The target is large ribosomal subunit protein uL18 from Helicobacter pylori: MNAKALYKKKALRDRRKLRIKSKLLGDALRPRVSVFRSNRYFYAQAIDDVKQSTITHIDGRKMGFKNTQEDAKKLGALFAEELKKAGIERAVYDRNGYLYHGVVAAFAESLRENGIAL

The starting design is a 91-residue minibinder: MEDYFEAQHYMATSKRPPSRRAKRLNRRLFRLWRRFTRYHNRRVRRKQYNARRGRPRNGKDPRIRRLSRSLRRIERRIRRTSRRLLRLLKQ

This is the structural model for those sequences.
Amino acid sequence: MNAKALYKKKALRDRRKLRIKSKLLGDALRPRVSVFRSNRYFYAQAIDDVKQSTITHIDGRKMGFKNTQEDAKKLGALFAEELKKAGIERAVYDRNGYLYHGVVAAFAESLRENGIAL
Amino acid sequence: MEDYFEAQHYMATSKRPPSRRAKRLNRRLFRLWRRFTRYHNRRVRRKQYNARRGRPRNGKDPRIRRLSRSLRRIERRIRRTSRRLLRLLKQ
Repeated sequence: MNAKALYKKKALRDRRKLRIKSKLLGDALRPRVSVFRSNRYFYAQAIDDVKQSTITHIDGRKMGFKNTQEDAKKLGALFAEELKKAGIERAVYDRNGYLYHGVVAAFAESLRENGIAL
Repeated sequence: MEDYFEAQHYMATSKRPPSRRAKRLNRRLFRLWRRFTRYHNRRVRRKQYNARRGRPRNGKDPRIRRLSRSLRRIERRIRRTSRRLLRLLKQ
């Protein structure tokens, strides 16, 4: 029990750390594209989880776009352009708990249509 | 959440390298954002569970109410930290 309990305690701690990282992690070559929807606007950022920094982002409010499928397609094209300027051809899509349909799906499809491998 | 995305804009586009204090605030902001997304994902999953059961009573679900309170607390911290970071970046 004592030595086994010590190993079990370490395993639980390591599992907690992995749980934070185990789903979707990005890096500089394949960043995590994370979306966020407010009531009126759509946002996305390309995240390097290793450096804990944002490589680039798009702010639908600042750019005058609304949280609609039509505007999500336009935002996806613009975001893909920013990604390509940064030398990025691949990303991990993080739908941030949202269902993959509607605005979220439209944004992802637009990225693919504009040359980003998801 | 506008302050958060504005802060990320300045971090990404500033021609001057950020100070050590700005980097520290941004790392804290990153950790707060991660916590926010974990609670957000739990709330979305709980809402999906309720919907599958034909139960559109999310407002009366104690788990959703608790998660929503935590999300408001974390969002306030994100806003506060973002404003501090913006002040440093705009100096």

The site spans target strands bearing Phe36, Tyr43, Gln45 and His57, a helix bearing Arg61, and a loop from Asn96 to Leu99. Binder helix 1 lies mainly against the strands, while helix 2 meets both strands and loop. Below, residues belong to the binder unless marked as the target's.

All structures, and all gains, losses or ties in binding, are computed rather than measured. Each mutant is built on and compared with the reference, the best design so far.

## Mutant 1

Problem: Phe5 in helix 1 touches target Phe36 and Tyr43; Thr37 in helix 2 touches target Asn96. Does binding go down after p.Phe5Trp and p.Thr37Leu?

Solution: No, predicted binding rises greatly, and this becomes the reference. The binder shifts, Trp5 adds target Ala44, Gln45 and His57, and Leu37 adds target Phe36. Burying more nonpolar surface probably helps, though neither substitution can be credited alone.

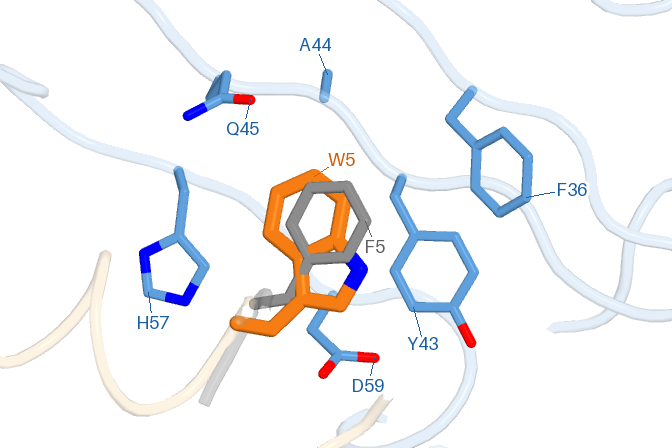
The p.Phe5Trp substitution, old side chain gray and new orange, with target Phe36, Tyr43, Gln45 and His57 in blue. Only one of the repeated predictions is pictured each time, with dashes for its possible hydrogen bonds; the text counts only contacts that most of the models share.

## Mutant 2

Problem: In helix 2, Trp33 rests on target Phe36, while Asn41 hydrogen-bonds to the target's Asn96 backbone and touches its Tyr98. Do p.Trp33Ser and p.Asn41Arg disrupt association?

Solution: Yes, modelled association is severely disrupted. The binder shifts and Ser33 has no stable partner. Arg41 forms a salt bridge with target Asp94 but approaches positively charged target Arg32. Lost packing and repulsion may both contribute.

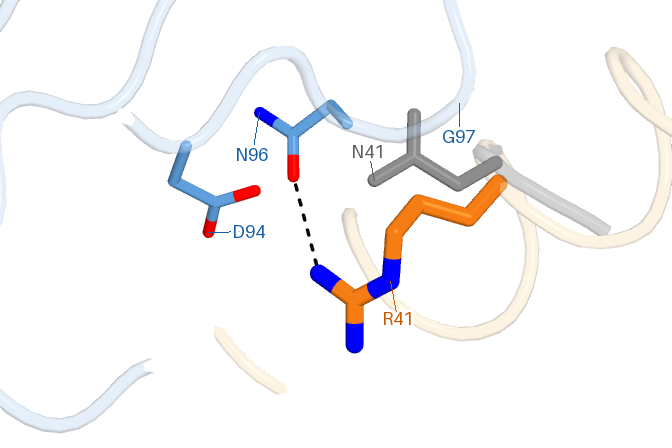
The p.Asn41Arg substitution with target Asp94, Asn96 and Gly97, the old binder overlaid on the new pose.

## Mutant 3

Problem: In helix 1, Gln8 hydrogen-bonds to target Gln45 and Thr54, and Met11 grazes the latter. Does p.Gln8Ser with p.Met11Tyr gain affinity?

Solution: No, predicted affinity falls. Ser8 seems too short to keep those bonds, and Tyr11 finds no lasting contact to compensate.

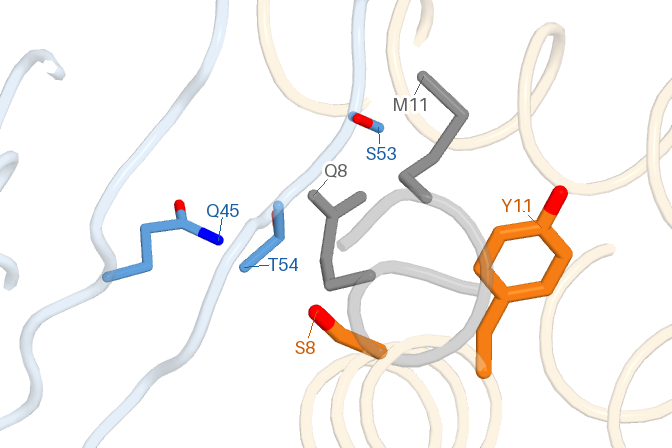
The p.Gln8Ser and p.Met11Tyr substitutions with target Gln45, Ser53 and Thr54.

## Mutant 4

Problem: Trp5 spreads across the target strands; Arg34 in helix 2 sits near like charges, target Lys23 and Arg32. Do p.Trp5Phe and p.Arg34Gln make a stronger or weaker binder?

Solution: Neither; predicted binding is about equivalent, so the reference stays. In a shifted pose, Phe5 touches only target Tyr43, while Gln34 hydrogen-bonds to target Arg32. Relieved repulsion may offset lost packing, or Trp5 may matter less than its contacts suggest.

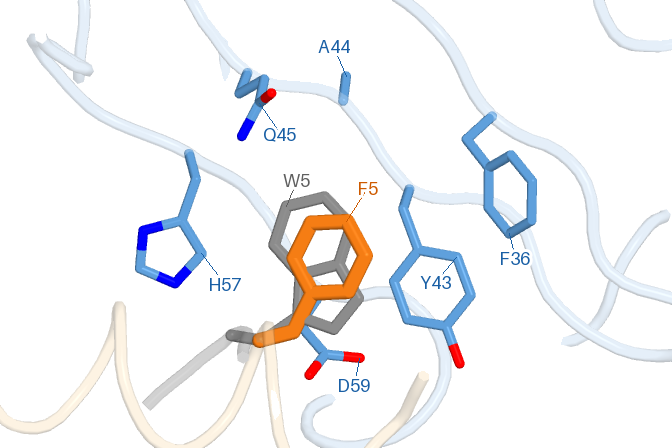
The p.Trp5Phe substitution with target Phe36, Tyr43, Gln45 and His57.

## Mutant 5

Problem: In helix 2, Arg27 touches target Gln52, and Asn41 meets target Asn96 and Tyr98. What would you anticipate from p.Arg27His and p.Asn41Leu?

Solution: Essentially no change in computed binding, and neither is kept. His27 preserves the contact. Leu41 lies against target Gly97 and Tyr98, perhaps making up in packing for a lost hydrogen bond.

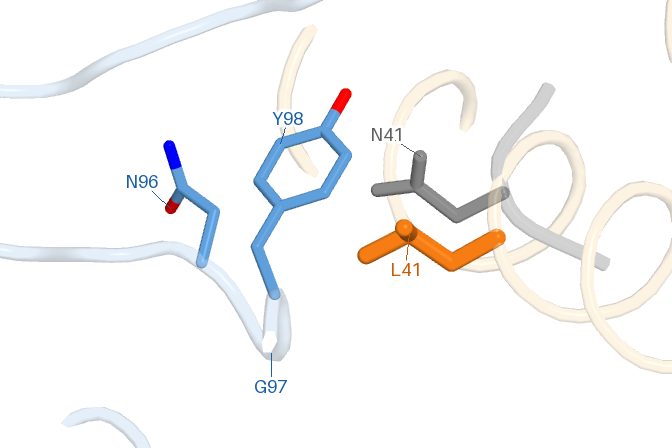
The p.Asn41Leu substitution with target Asn96, Gly97 and Tyr98.

## Mutant 6

Problem: Neither Lys15, in a loop, nor Gln48, in helix 2, consistently touches the target in the reference. Does binding drop after p.Lys15Gly and p.Gln48Asn?

Solution: No, it is predicted to rise, and both enter the reference. Asn48 hydrogen-bonds to the target's Gly97 backbone and touches its Leu99. The shorter amide seems to fit this loop, although Gly15 could contribute indirectly.

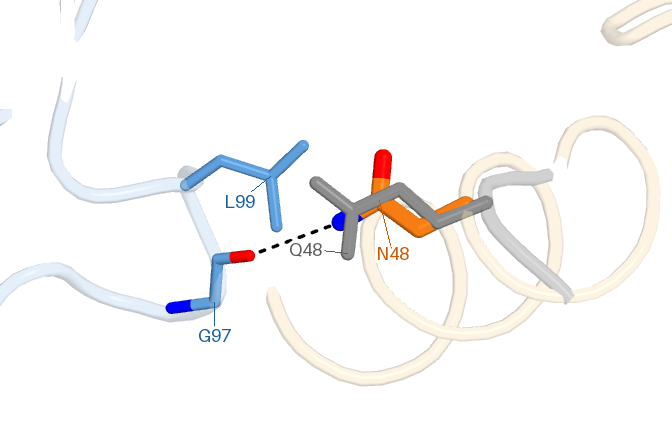
The p.Gln48Asn substitution with target Gly97 and Leu99, the old binder overlaid on the new pose.

## Mutant 7

Problem: Trp33 touches target Phe36 and now hydrogen-bonds to target Gln45; Val44 in helix 2 touches target Gly97 and Tyr98. Do p.Trp33Ser and p.Val44Asn disrupt association?

Solution: Yes, predicted association is far weaker. Asn44 gains a hydrogen bond to the target's Asn96 backbone, but Ser33 loses both partners, which makes it the likelier cause.

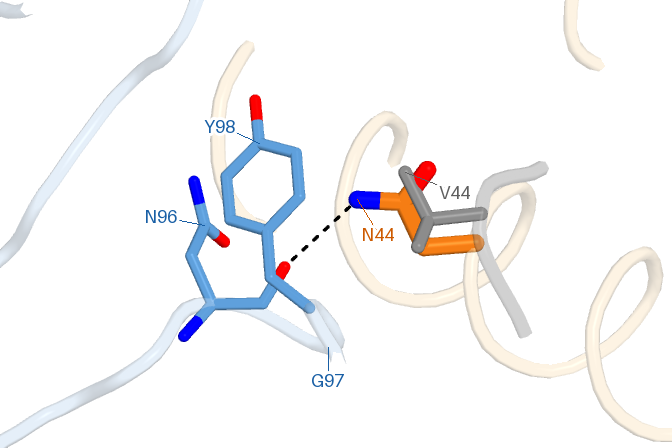
The p.Val44Asn substitution with target Asn96, Gly97 and Tyr98.

## Mutant 8

Problem: Val44 lies against target Gly97 and Tyr98. Is p.Val44Asn alone a gain-of-affinity substitution?

Solution: Yes, predicted affinity improves, and Asn44 joins the reference. It keeps both contacts and hydrogen-bonds to the target's Asn96 backbone, which valine's side chain cannot do. That bond probably explains the gain. The comparison also traces the previous mutant's loss to Ser33: a harmful substitution can hide a useful one.

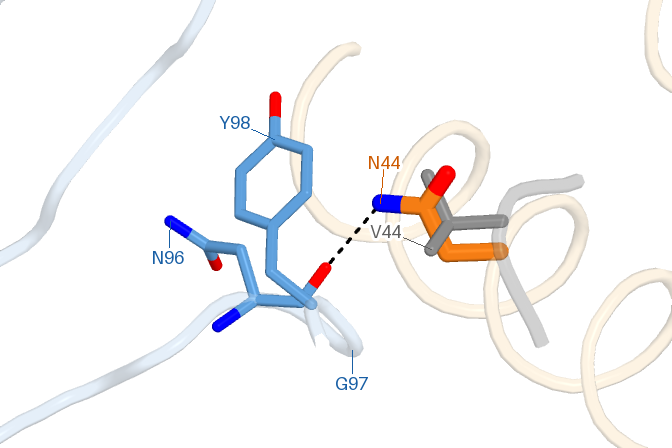
The p.Val44Asn substitution with target Asn96, Gly97 and Tyr98.

## Mutant 9

Problem: Leu37 and Asn41 both touch target Asn96. Is the mutant with p.Leu37Gln and p.Asn41Arg stronger or weaker than the reference?

Solution: It is predicted to be weaker. Gln37 hydrogen-bonds to target Ser34, and Arg41 again pairs with target Asp94 near target Arg32. These polar contacts may not repay the repulsion and the loss of leucine's packing.

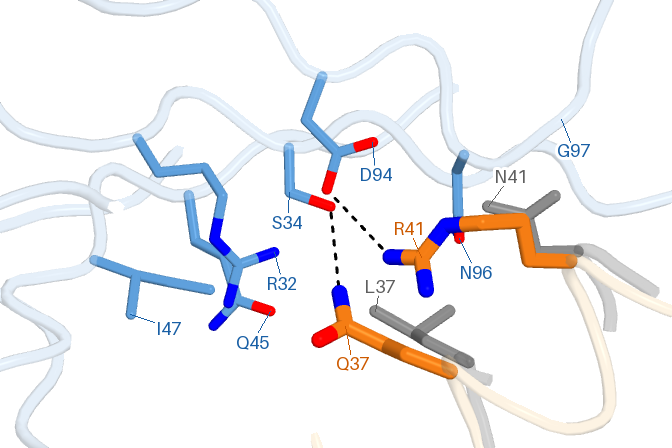
The p.Leu37Gln and p.Asn41Arg substitutions with target Arg32, Ser34, Asp94 and Asn96.

## Mutant 10

Problem: Trp33 engages target Phe36 and Gln45. What outcome would you expect from p.Trp33Ala?

Solution: A steep decline in computed binding. Ala33 holds neither partner, and helix 1 loses contacts with target His57 and Lys62. A methyl group apparently cannot replace the indole, which offers both a broad surface and a hydrogen-bond donor.

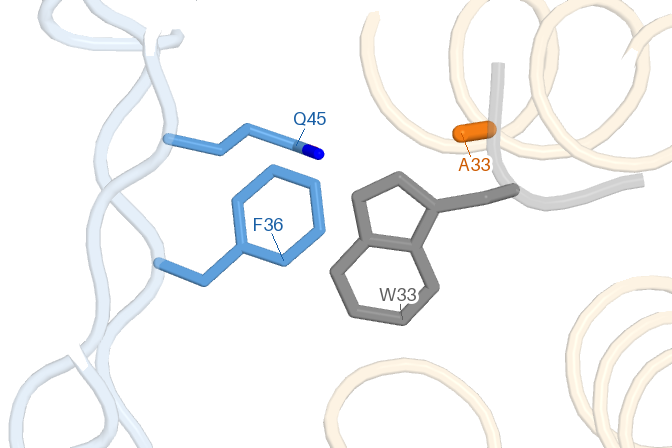
The p.Trp33Ala substitution with target Phe36 and Gln45.

## Mutant 11

Problem: Ala12 in helix 1 only brushes target His57. Does binding go down after p.Ala12His?

Solution: No, predicted binding stays about level, and the reference stands. His12 reaches target Thr54 and His57, but stripping water from its polar ring may cancel the benefit.

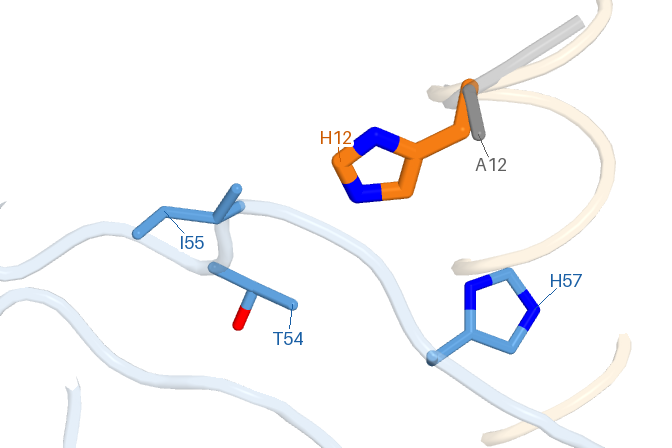
The p.Ala12His substitution with target Thr54, Ile55 and His57.

## Mutant 12

Problem: Asn48 hydrogen-bonds to the target's Gly97 backbone and touches its Leu99. Does p.Asn48Leu disrupt association?

Solution: Yes, modelled association suffers greatly. Leu48 still touches target Leu99 but cannot make the bond, and His40 and Asn44 lose contacts with target Tyr98. Since leucine is similar in size, the amide is probably what secures this loop.

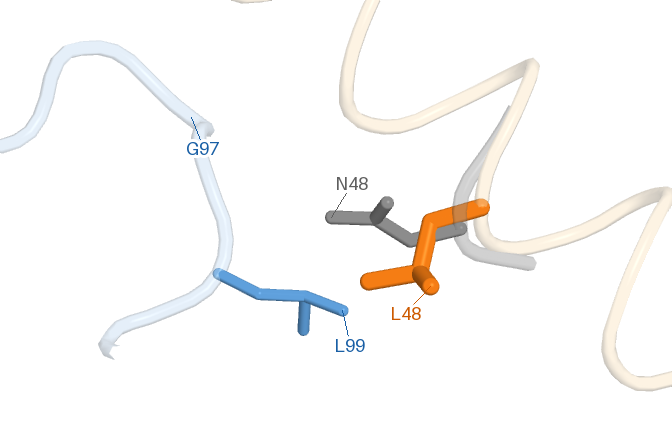
The p.Asn48Leu substitution with target Gly97 and Leu99.

## Mutant 13

Problem: Arg27 now lacks a stable target partner; His40 in helix 2 touches target Phe36 and hydrogen-bonds to target Tyr98. Does p.Arg27Lys with p.His40Leu gain affinity?

Solution: No, predicted affinity is roughly unchanged, and neither is kept. Lys27 remains unengaged, while Leu40 retains only target Phe36, suggesting that the hydrogen bond is dispensable.

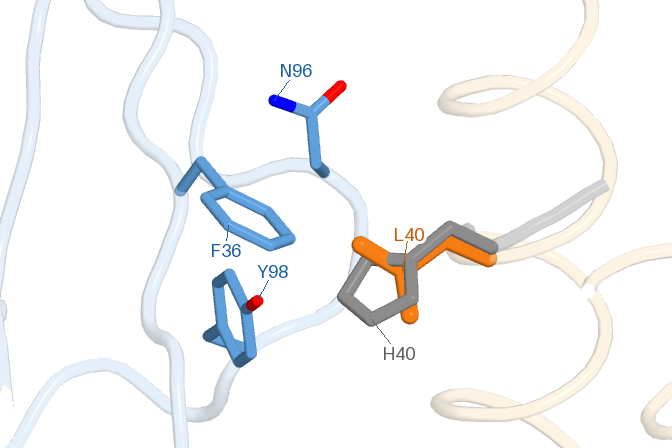
The p.His40Leu substitution with target Phe36, Asn96 and Tyr98.

## Mutant 14

Problem: Trp33 holds target Phe36 and Gln45; Asn48 holds target Gly97 and Leu99. Do p.Trp33Ile and p.Asn48Leu give a stronger or weaker binder?

Solution: A far weaker one is predicted. The binder shifts, and neither new residue keeps a firm contact. Hydrophobicity alone seems insufficient, though Leu48 is damaging by itself, so the share due to Ile33 is unknown.

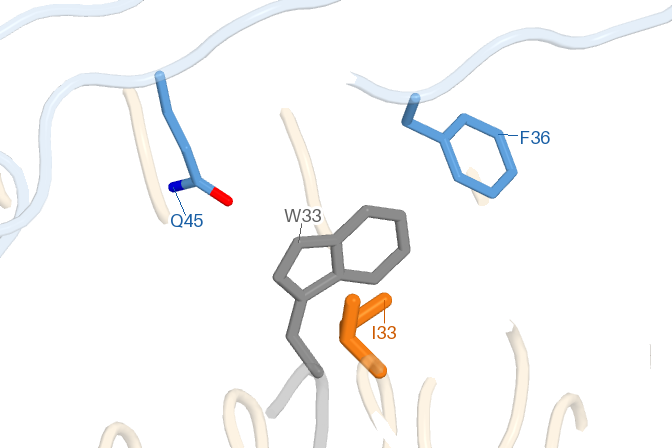
The p.Trp33Ile substitution with target Phe36 and Gln45.

## Mutant 15

Problem: Glu2 in helix 1 leans on target Arg61. What would you anticipate from p.Glu2Trp?

Solution: Essentially no change in predicted binding, so Glu2 stays. Trp2 leans on the same arginine, suggesting that this position tolerates very different chemistry.

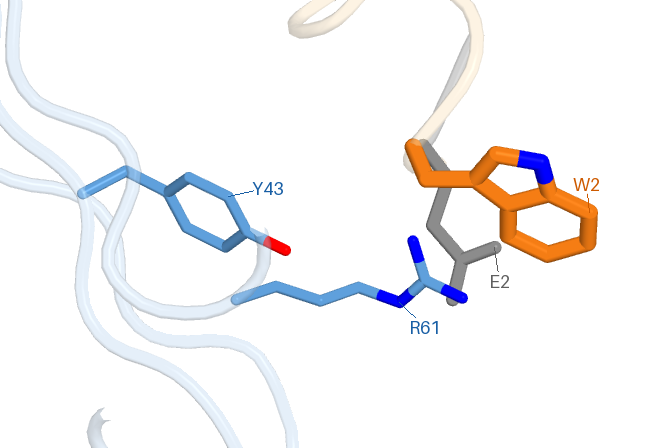
The p.Glu2Trp substitution with target Tyr43 and Arg61.

## Mutant 16

Problem: Gln8 now touches target His57, and His40 meets target Phe36 and Tyr98. Does binding fall after p.Gln8Leu and p.His40Arg?

Solution: Yes, computed binding falls. Leu8 keeps its contact, while Arg40 leaves target Phe36 and hydrogen-bonds to the target's Tyr98 and Asn96 backbone. Trp33 and Asn44 lose their hydrogen bonds. Arg40 may compete with Asn44, but the two substitutions are not tested separately.

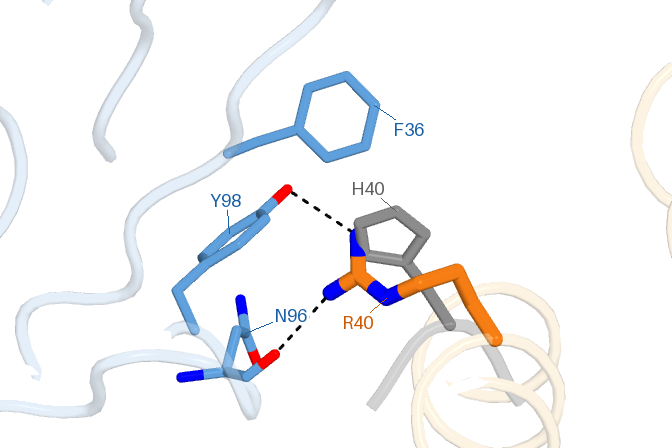
The p.His40Arg substitution with target Phe36, Asn96 and Tyr98.

## What this target wants

The best design is mutant 8, predicted to bind far better than the start through a confidently modelled interface. It carries p.Phe5Trp, p.Lys15Gly, p.Thr37Leu, p.Val44Asn and p.Gln48Asn.

Its sequence is: MEDYWEAQHYMATSGRPPSRRAKRLNRRLFRLWRRFLRYHNRRNRRKNYNARRGRPRNGKDPRIRRLSRSLRRIERRIRRTSRRLLRLLKQ

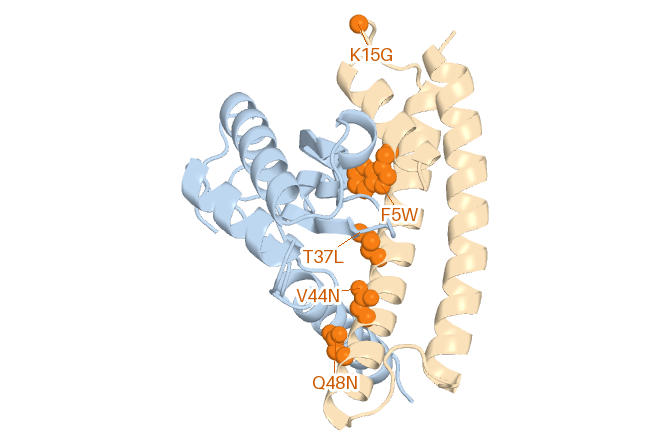
The final complex, target pale blue and binder pale orange, with side chains that differ from the start as orange spheres.

The predictions most clearly favor tryptophan at binder position 33, against target Phe36 and Gln45, and asparagines at 44 and 48, bonded to the backbone of target Asn96 and Gly97. They also favor an aromatic residue at 5, leucine at 37 and glutamine at 8, although that evidence comes from paired substitutions. Positions 2, 12 and 27 appear tolerant, and 40 and 41 accept leucine in the pairs tried.

The predictions argue against small residues at 33, leucine at 48 and, less certainly, arginine at 40 or 41. Overall, they favor broad nonpolar packing on the target's strands and short amides along its loop.